Side-chain replacements in a minibinder against a bacterial restriction endonuclease

A helical leucine, within reach of two binder helices in the starting model, marked the middle of this site on a bacterial restriction endonuclease. Other hydrophobic side chains lay around it, mixed with glutamines, serines and aspartates. All structures and binding outcomes described here came from computational prediction, and none was measured.

Target sequence: MKLFFRPKKVKMAPADIEHALAFAQQVVPTVNYLDSNQSNQLKILDDHFVSKIGEEAVRKVFVSLGCAVVGPDYDVYEGRRKSWAEDLFVEGTPLAVKTQKRTAANRYGLSWTFQNSPKRRDPVLQSPDAWVCFVLCNDHAGQYDCVVLPPVRVGELRFREPRLAHLKGKKKVVYFEDLKPRFGK

Starting binder, 64 residues in three helices: MTEEEKLKAFVEEFDRRLKQAVKDGKTREFLTNFSEKAKAEVSNHPVAVLLMTKITKAILKKLN

Folding the sequences together gives this model.
Amino acid sequence: MKLFFRPKKVKMAPADIEHALAFAQQVVPTVNYLDSNQSNQLKILDDHFVSKIGEEAVRKVFVSLGCAVVGPDYDVYEGRRKSWAEDLFVEGTPLAVKTQKRTAANRYGLSWTFQNSPKRRDPVLQSPDAWVCFVLCNDHAGQYDCVVLPPVRVGELRFREPRLAHLKGKKKVVYFEDLKPRFGK
Amino acid sequence: MTEEEKLKAFVEEFDRRLKQAVKDGKTREFLTNFSEKAKAEVSNHPVAVLLMTKITKAILKKLN
């Protein structure tokens, strides 16, 4: 995997947006809408959409560096969860992708979360040699252009507790303030 | 109010009005007249447009 050492800006084309929307539509089933909370459905759809935008942005960066990339995985696995799914493979190297929207960053600080509850633990947290790529998605006026940060090994990350009390014990957080010294200040 | 909070409130109001239209027996009229206005109001938020389209299609399918 060819490495890069400075953040990369990536434009997301309308086709990329449409592809991620189609995925979110297929993955999130239509429930009885009269009995469900539609703002919760909006959040679930958005989470799937933003994840695919970020993965596609990372793919674009590595393709532009001349790497062969496998993924993102746009398949839908009904009734089955992809247990050990890496988001991408870059020349055979597994690469996890974590994406935050700018609107979330403005509210909660620029940061990325990993599941860490007894029922759901991100397997990457147990893999210090694994690679993670962090993405900031600039969601503005129907555009989703991204900033892709250089990949980092999990063992080099500083994990903190979330600032929000209801997330403590459920998630681990990586703050950009702990990452930026690595990017050639 | 943040942009995300305004969007959430708009989706909740759409949901409330839709459920009232169902109670009043005016579901098709509501979806025909309001859903395009609602999608226009949130046109900068493709996921919200997607949600409203999914809801509209699901309800209209049941009515037919």

That leucine was target Leu42, and the binder faced it with helices 1 and 3. Each candidate was made from the best design so far, called the reference, and compared with it. Replacements were always in the binder and were carried forward only when a candidate became the reference.

1. His45→Arg changed a loop residue that had no lasting contact with the target. The candidate scored far below the starting design. It could not be placed reliably on the target, so no contacts were available to explain the loss.

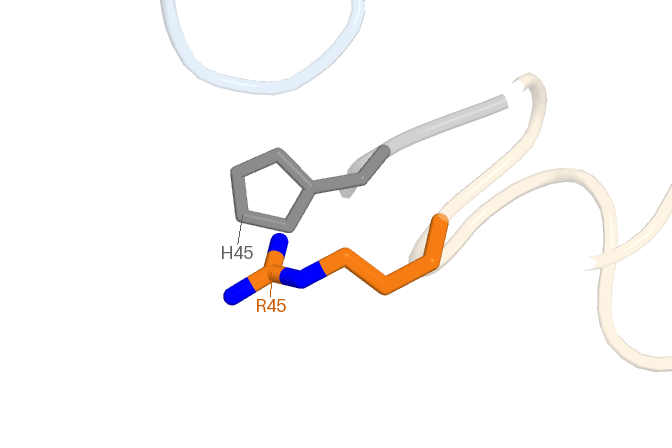
His45→Arg, with the old side chain gray and the new one orange; target residues, blue in other close-ups, are too distant to appear. The close-ups each come from a single predicted structure, whose polar contacts are dashed; the text goes by what most predictions agree on, which may be fewer bonds.

2. Leu7→Ala shortened a helix 1 side chain that rested against target Leu42. Predicted affinity was higher, and this candidate became the reference. Ala7 only grazed Leu42, while binder Glu4 gained a salt bridge to target Lys101 and came near the like charges of target Asp46 and Asp139. The smaller side chain may have let helix 1 settle differently.

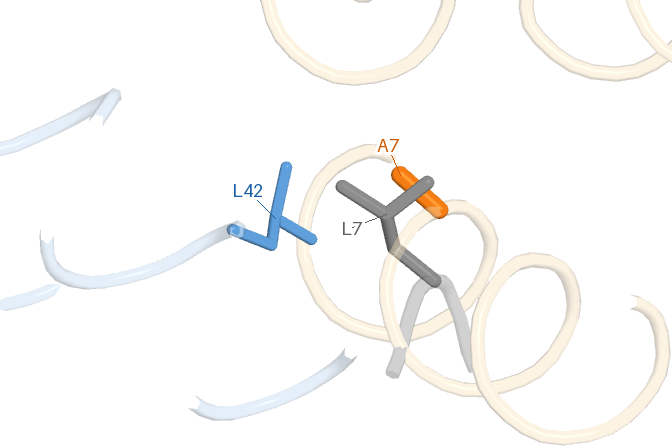
Leu7→Ala beside target Leu42.

3. Leu51→Phe put an aromatic ring on helix 3, where leucine had lain against target Gln38, Gln41 and Leu42. The replacement was predicted to destabilize the complex greatly. No dependable binding geometry emerged, suggesting that the larger, rigid ring was hard to accommodate at this central position.

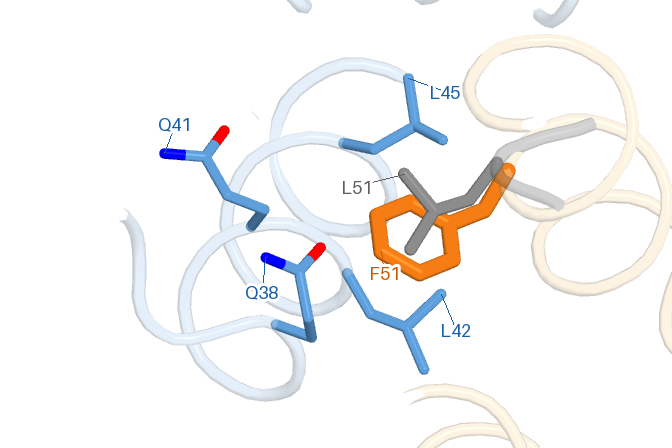
Leu51→Phe among target Gln38, Gln41, Leu42 and Leu45.

4. Ala7→Arg, Asp15→Leu, Ala48→Tyr and Ile55→Val came together. Both alanines had brushed target Leu42, Asp15 had hydrogen-bonded to the backbone of target Gln38, and Ile55 had touched target Tyr33 and Gln38. The candidate ranked far lower, and its placement was uncertain. Two bulky residues near Leu42 could have crowded the interface, although neither was tested alone.

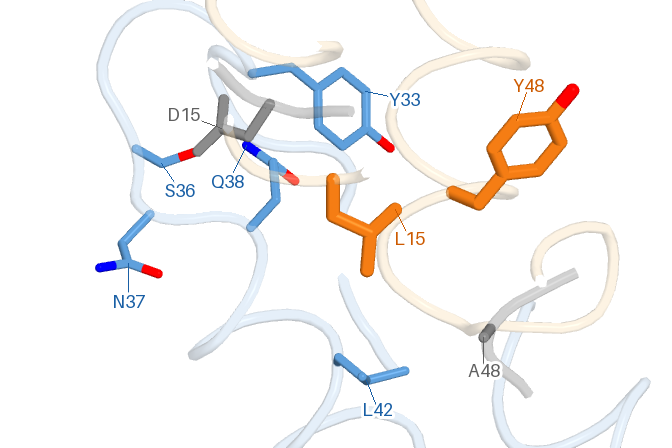
Asp15→Leu and Ala48→Tyr, laid onto the earlier design's pose, near target Tyr33, Gln38 and Leu42.

5. This candidate combined Glu4→Asp, Glu12→Gln, Lys19→Glu and Leu51→Phe. On the target, Glu4 had bonded to Lys101 and Thr103, Glu12 to Ser39, and Lys19 to the Ser36 backbone beside Leu34; Leu51 had met Gln38, Gln41 and Leu42. It scored below the reference. Asp4 kept the same partners, but Gln12 lost its hydrogen bond and Glu19 left the target, which plausibly contributed. Phe51 found room this time and also reached target Leu45, so its fit apparently depended on the surrounding sequence.

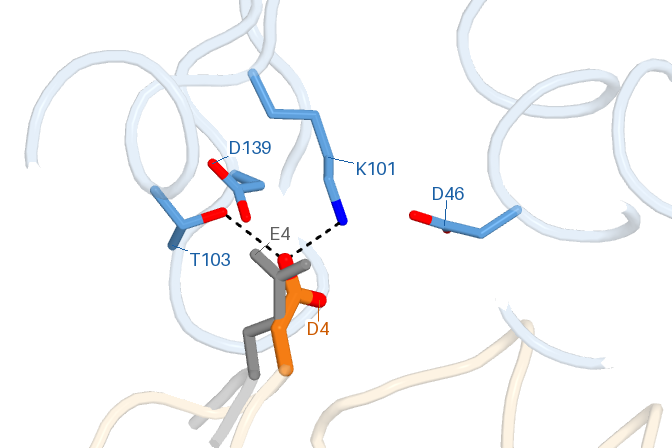
Glu4→Asp with target Asp46, Lys101, Thr103 and Asp139.

6. Glu12→Asp was paired with Lys54→Met. Glu12 had hydrogen-bonded to target Ser39, and Lys54, on helix 3, to the backbone of target Gln25 and Val28. The pair was predicted to stabilize the complex, and both were carried forward. Asp12 still bonded to Ser39, while Met54 lay against target Gln25 and Leu45. Methionine's flexible, nonpolar chain may have suited this patch by reaching Leu45 without burying a charge, but its contribution could not be separated from that of Asp12.

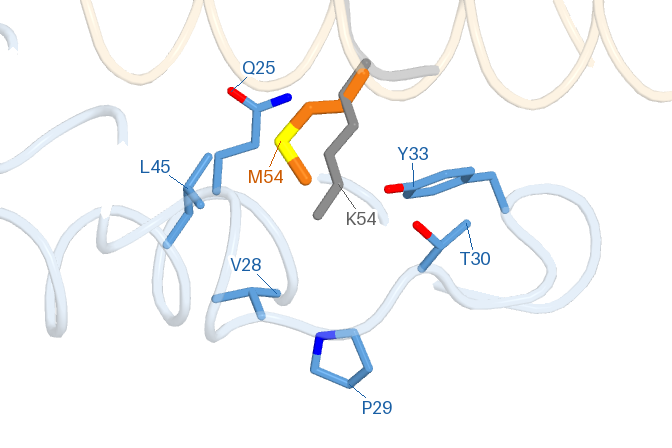
Lys54→Met near target Gln25, Val28, Thr30 and Leu45.

7. Phe10→Val and Asp15→Gly both reduced side chains on helix 1. Phe10 had made no regular target contact, whereas Asp15 had leaned on target Gln38. The candidate ranked higher and became the reference. Val10 remained off the interface, Gly15 hardly reached Gln38, and binder Lys19 lost its bond to the target Ser36 backbone. These contacts did not explain the gain.

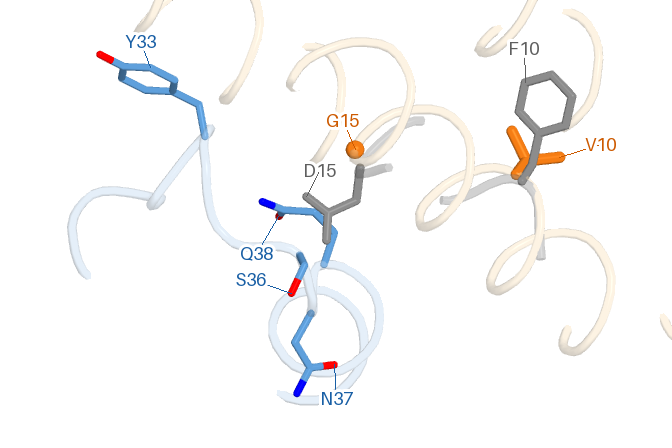
Asp15→Gly and Phe10→Val with target Tyr33, Ser36, Asn37 and Gln38.

8. Val11→Tyr, Asp12→Ser, Val47→Tyr and Met54→Tyr altered both contacting helices. On the target, Val11 had touched Gln38, Asp12 had bonded to Ser39, Val47 had sat among Leu42, Leu45, Asp46 and Phe49, and Met54 had met Gln25, Val31 and Leu45. Predicted affinity was far lower. No credible docked arrangement was found, perhaps because three tyrosines needed more room than the interface offered.

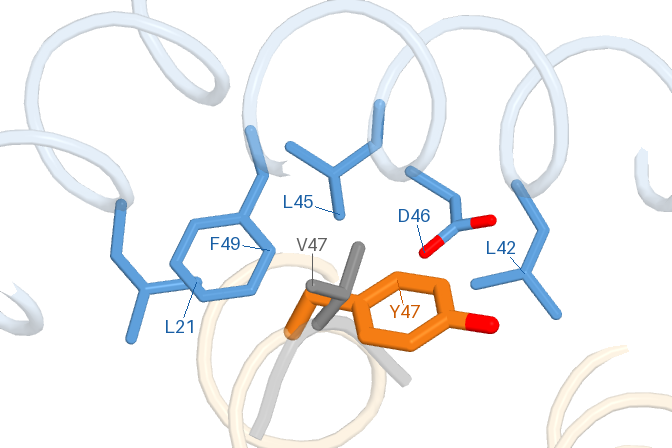
Val47→Tyr among target Leu21, Leu42, Leu45, Asp46 and Phe49.

9. Phe14→Trp, Ala40→Glu, Met52→Ile and Ile59→Val were spread over all three helices. Of the old residues, only Ile59 had consistently touched the target, at Tyr33. The set scored above the reference, and all four were kept. Val59 preserved that contact, and the other three stayed clear of the target. Binder Lys19 gained hydrogen bonds to target Gln38 and the Ser36 backbone, and binder Asp12 nestled against target Ser39. An indirect effect through the binder's own packing seemed plausible.

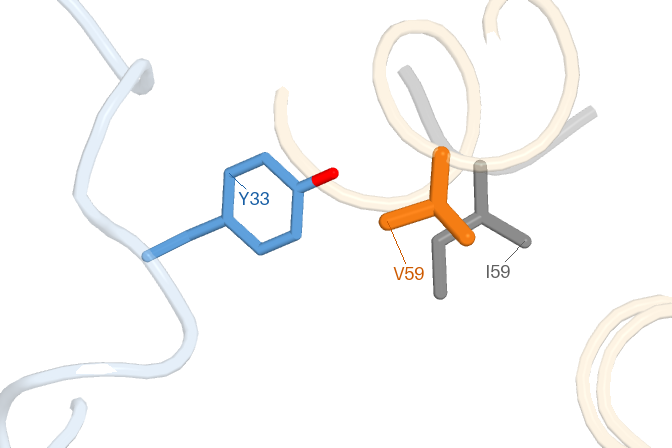
Ile59→Val beside target Tyr33.

10. Lys19→Arg conserved the charge of a helix 1 residue that touched target Leu34 and bonded to target Ser36 and Gln38. The ranking was essentially unchanged, so lysine stayed. Arg19 kept the Gln38 bond and formed others with the backbone of target Tyr33 and Asp35. Either long, basic side chain could apparently supply hydrogen-bond donors here.

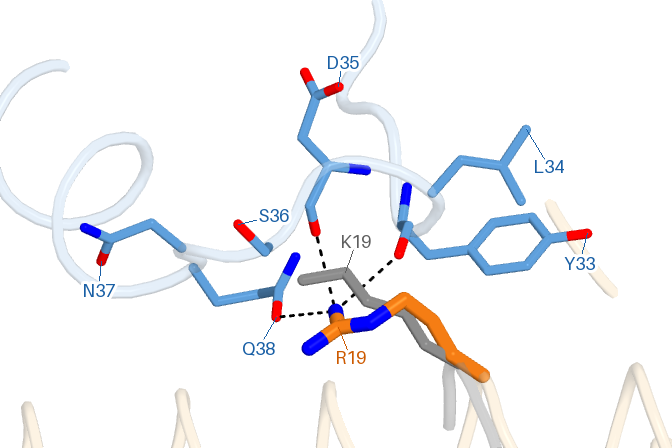
Lys19→Arg along target Tyr33, Leu34, Asp35, Ser36 and Gln38.

11. Ala7→Ile accompanied Val47→Lys. Ala7 had skimmed target Leu42, and Val47, early in helix 3, had fitted against target Leu42, Leu45, Asp46 and Phe49. Together they were expected to hurt binding. Lys47 formed a salt bridge with Asp46 and a hydrogen bond with target Tyr144, while Ile7 added little contact. Binder Glu4 switched from target Lys101 to Arg107. The new bonds may not have repaid the cost of drawing a charge out of water into a largely hydrophobic patch.

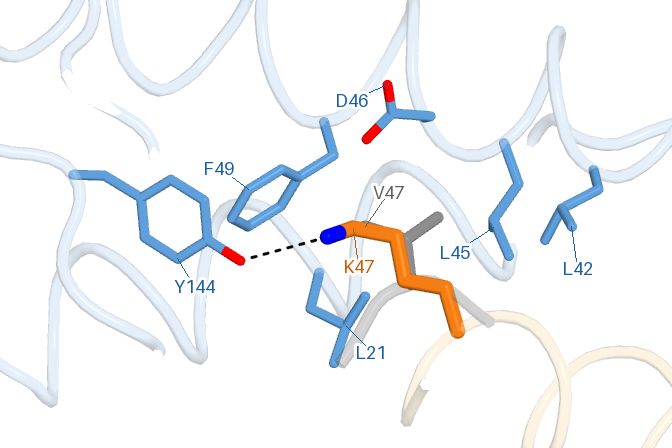
Val47→Lys with target Leu21, Leu45, Asp46, Phe49 and Tyr144.

12. His45→Ile and Lys62→Ile replaced residues with only glancing contacts, His45 to target Leu42 and Asp46, and Lys62 to target Tyr33. The candidate ranked far lower and had no well-defined position on the target. Since arginine at position 45 had fared similarly, histidine may have supported the loop leading into helix 3, though Ile62 could also have mattered.

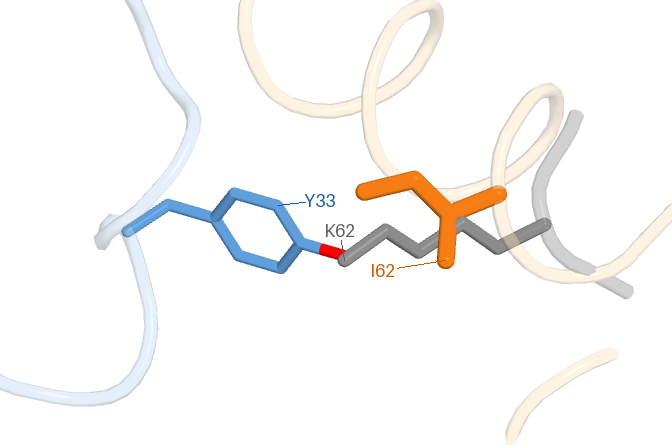
Lys62→Ile, laid onto the earlier design's pose, beside target Tyr33.

13. Asp12→Glu, Gly15→Asp and Val59→Ile restored starting residues, alongside Met54→Leu. On the target, Asp12 had bonded to Ser39, Gly15 had grazed Gln38, Val59 had touched Tyr33, and Met54 had spanned Gln25, Thr30 and Leu45. The combination was predicted to destabilize the complex severely. Asp15 gained a bond to Gln38 and Leu54 traded Thr30 for Tyr33, but Glu12 and Ile59 lost their partners, as binder Glu4 lost its salt bridge. Such scattered losses suggested that the whole binder had shifted.

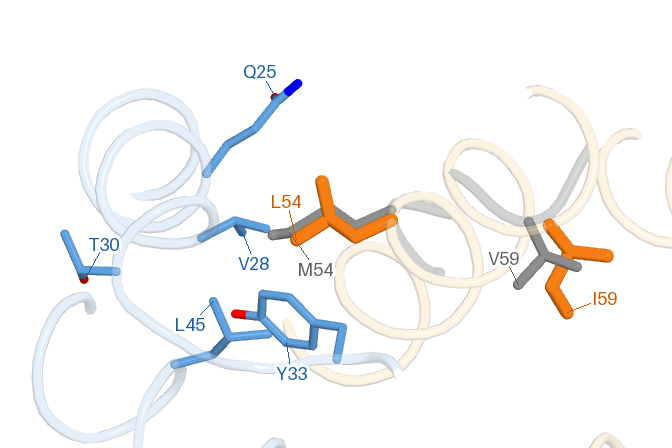
Met54→Leu and Val59→Ile with target Gln25, Thr30, Tyr33 and Leu45.

14. Lys19→Val came with Pro46→Leu. Lys19 had engaged target Leu34, Ser36 and Gln38, while Pro46, at the start of helix 3, had rested on target Leu21, Gly142 and Tyr144. The pair scored far below the reference, with no trustworthy model of the complex. Valine's side chain cannot donate hydrogen bonds, and leucine lacks proline's backbone constraint, so either could have been responsible.

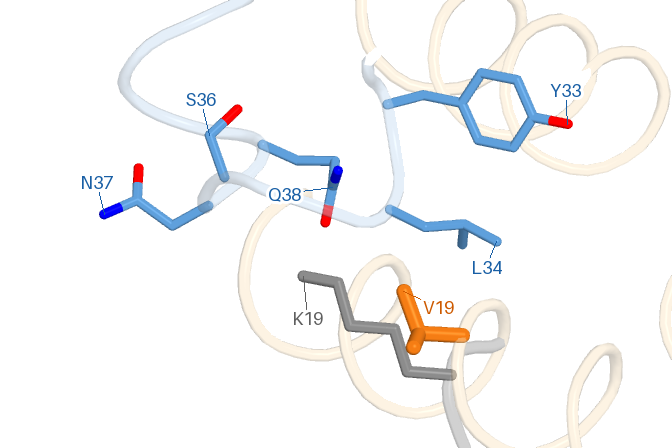
Lys19→Val, laid onto the earlier design's pose, near target Leu34, Ser36 and Gln38.

15. Ala7→Leu, Asp12→Glu, Phe30→Tyr and Met54→Leu were made together. Ala7 had brushed target Leu42, Asp12 had bonded to target Ser39, Met54 had covered target Gln25, Thr30 and Leu45, and Phe30 had lain off the interface in helix 2. Predicted affinity was much lower. Glu12 held on to Ser39 and Leu7 pressed on Leu42, but Leu54 retained only Gln25. Binder Glu4 lost its bridge to target Lys101, consistent with a reversal of the adjustment seen in candidate 2.

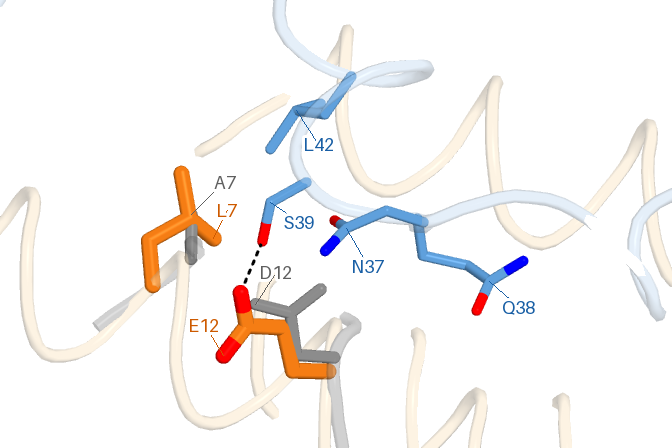
Asp12→Glu and Ala7→Leu with target Asn37, Gln38, Ser39 and Leu42.

16. Asp12→Lys reversed the charge of the residue bonded to target Ser39, and Met54→Leu branched the side chain lying across target Gln25, Thr30 and Leu45. This candidate ranked lower. Lys12 scarcely reached Ser39, and Leu54 met only Gln25. Lost hydrogen bonding and leucine's shorter reach were both reasonable explanations.

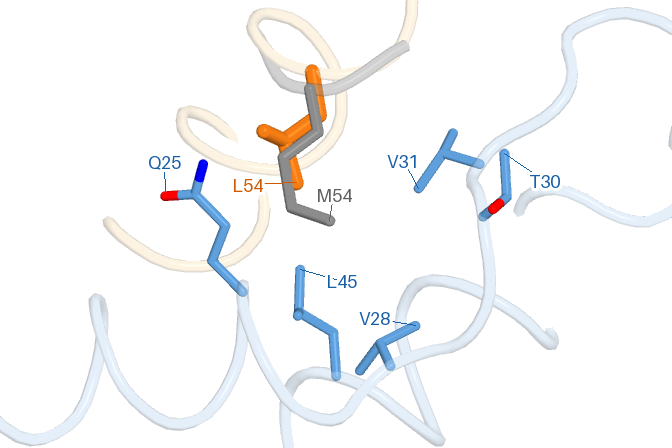
Met54→Leu near target Gln25, Thr30, Val31 and Leu45.

17. Leu18→Ile moved the branch point of a helix 1 side chain that touched target Leu34. Predicted affinity was about the same, and the reference was retained. Ile18 no longer kept that contact, which suggested that it had contributed little.

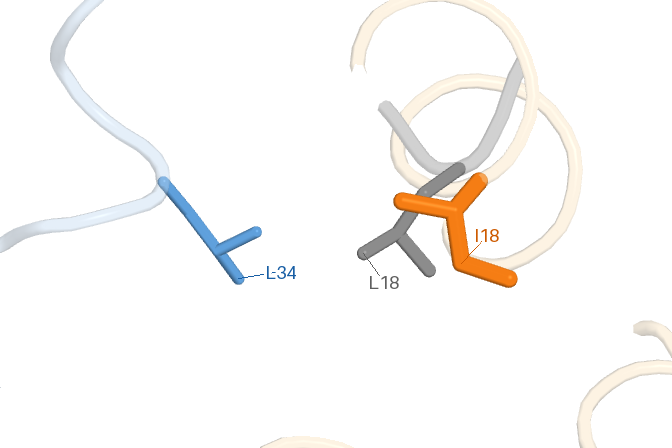
Leu18→Ile beside target Leu34.

18. Glu4→Arg and Met54→Thr changed the salt-bridge partner of target Lys101 and the residue contacting target Gln25, Thr30 and Leu45. They were expected to hurt binding considerably. Arg4 sat near the positive charges of target Lys101 and Arg107, while Thr54 hydrogen-bonded to Gln25 but gave up methionine's packing. Repulsion and lost nonpolar contact may both have contributed.

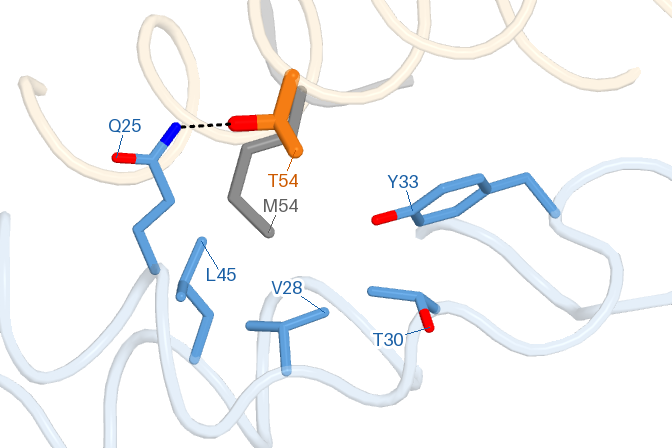
Met54→Thr with target Gln25, Thr30, Tyr33 and Leu45.

The best design overall was candidate 9, which ranked far higher than the start and had a confidently predicted interface. It carried Leu7→Ala, Phe10→Val, Glu12→Asp, Phe14→Trp, Asp15→Gly, Ala40→Glu, Met52→Ile, Lys54→Met and Ile59→Val. Of these, only Leu7→Ala had been tested alone.

Final binder sequence: MTEEEKAKAVVDEWGRRLKQAVKDGKTREFLTNFSEKAKEEVSNHPVAVLLITMITKAVLKKLN

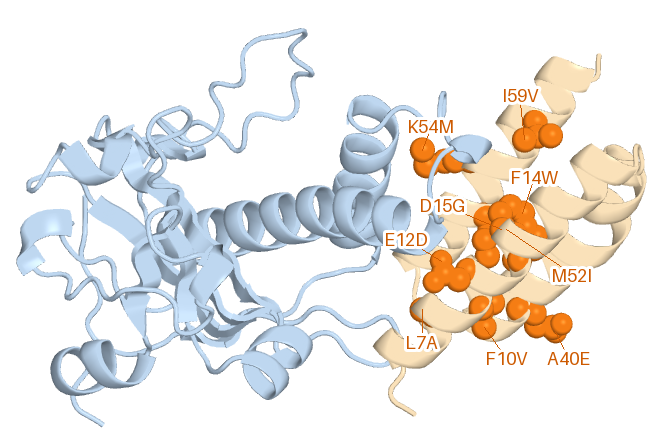
The whole final complex, with the target pale blue, the binder pale orange and the side chains that differ from the start as orange spheres.

The predictions favored a binder whose helix 3 presented moderately sized nonpolar side chains. Pro46, Val47, Leu50 and Leu51 covered the patch around target Leu21, Leu42, Leu45 and Phe49. Flexible Met54 reached target Gln25, Thr30 and Leu45, while Ile55, Ala58 and Val59 met target Tyr33. On helix 1, the favored design had a small residue at position 7, an acid at 4 facing target Lys101, aspartate at 12 for target Ser39, and a long hydrogen-bond donor at 19, where lysine and arginine ranked alike.

The predictions most directly disfavored leucine at binder position 7, arginine in place of His45 and phenylalanine in place of Leu51. With less certainty, because the replacements came in groups, they also argued against bulk at positions 11, 47 and 48, a positive charge at 4 or 47, the loss of Pro46 or of the basic residue at 19, and leucine, threonine or tyrosine in place of Met54.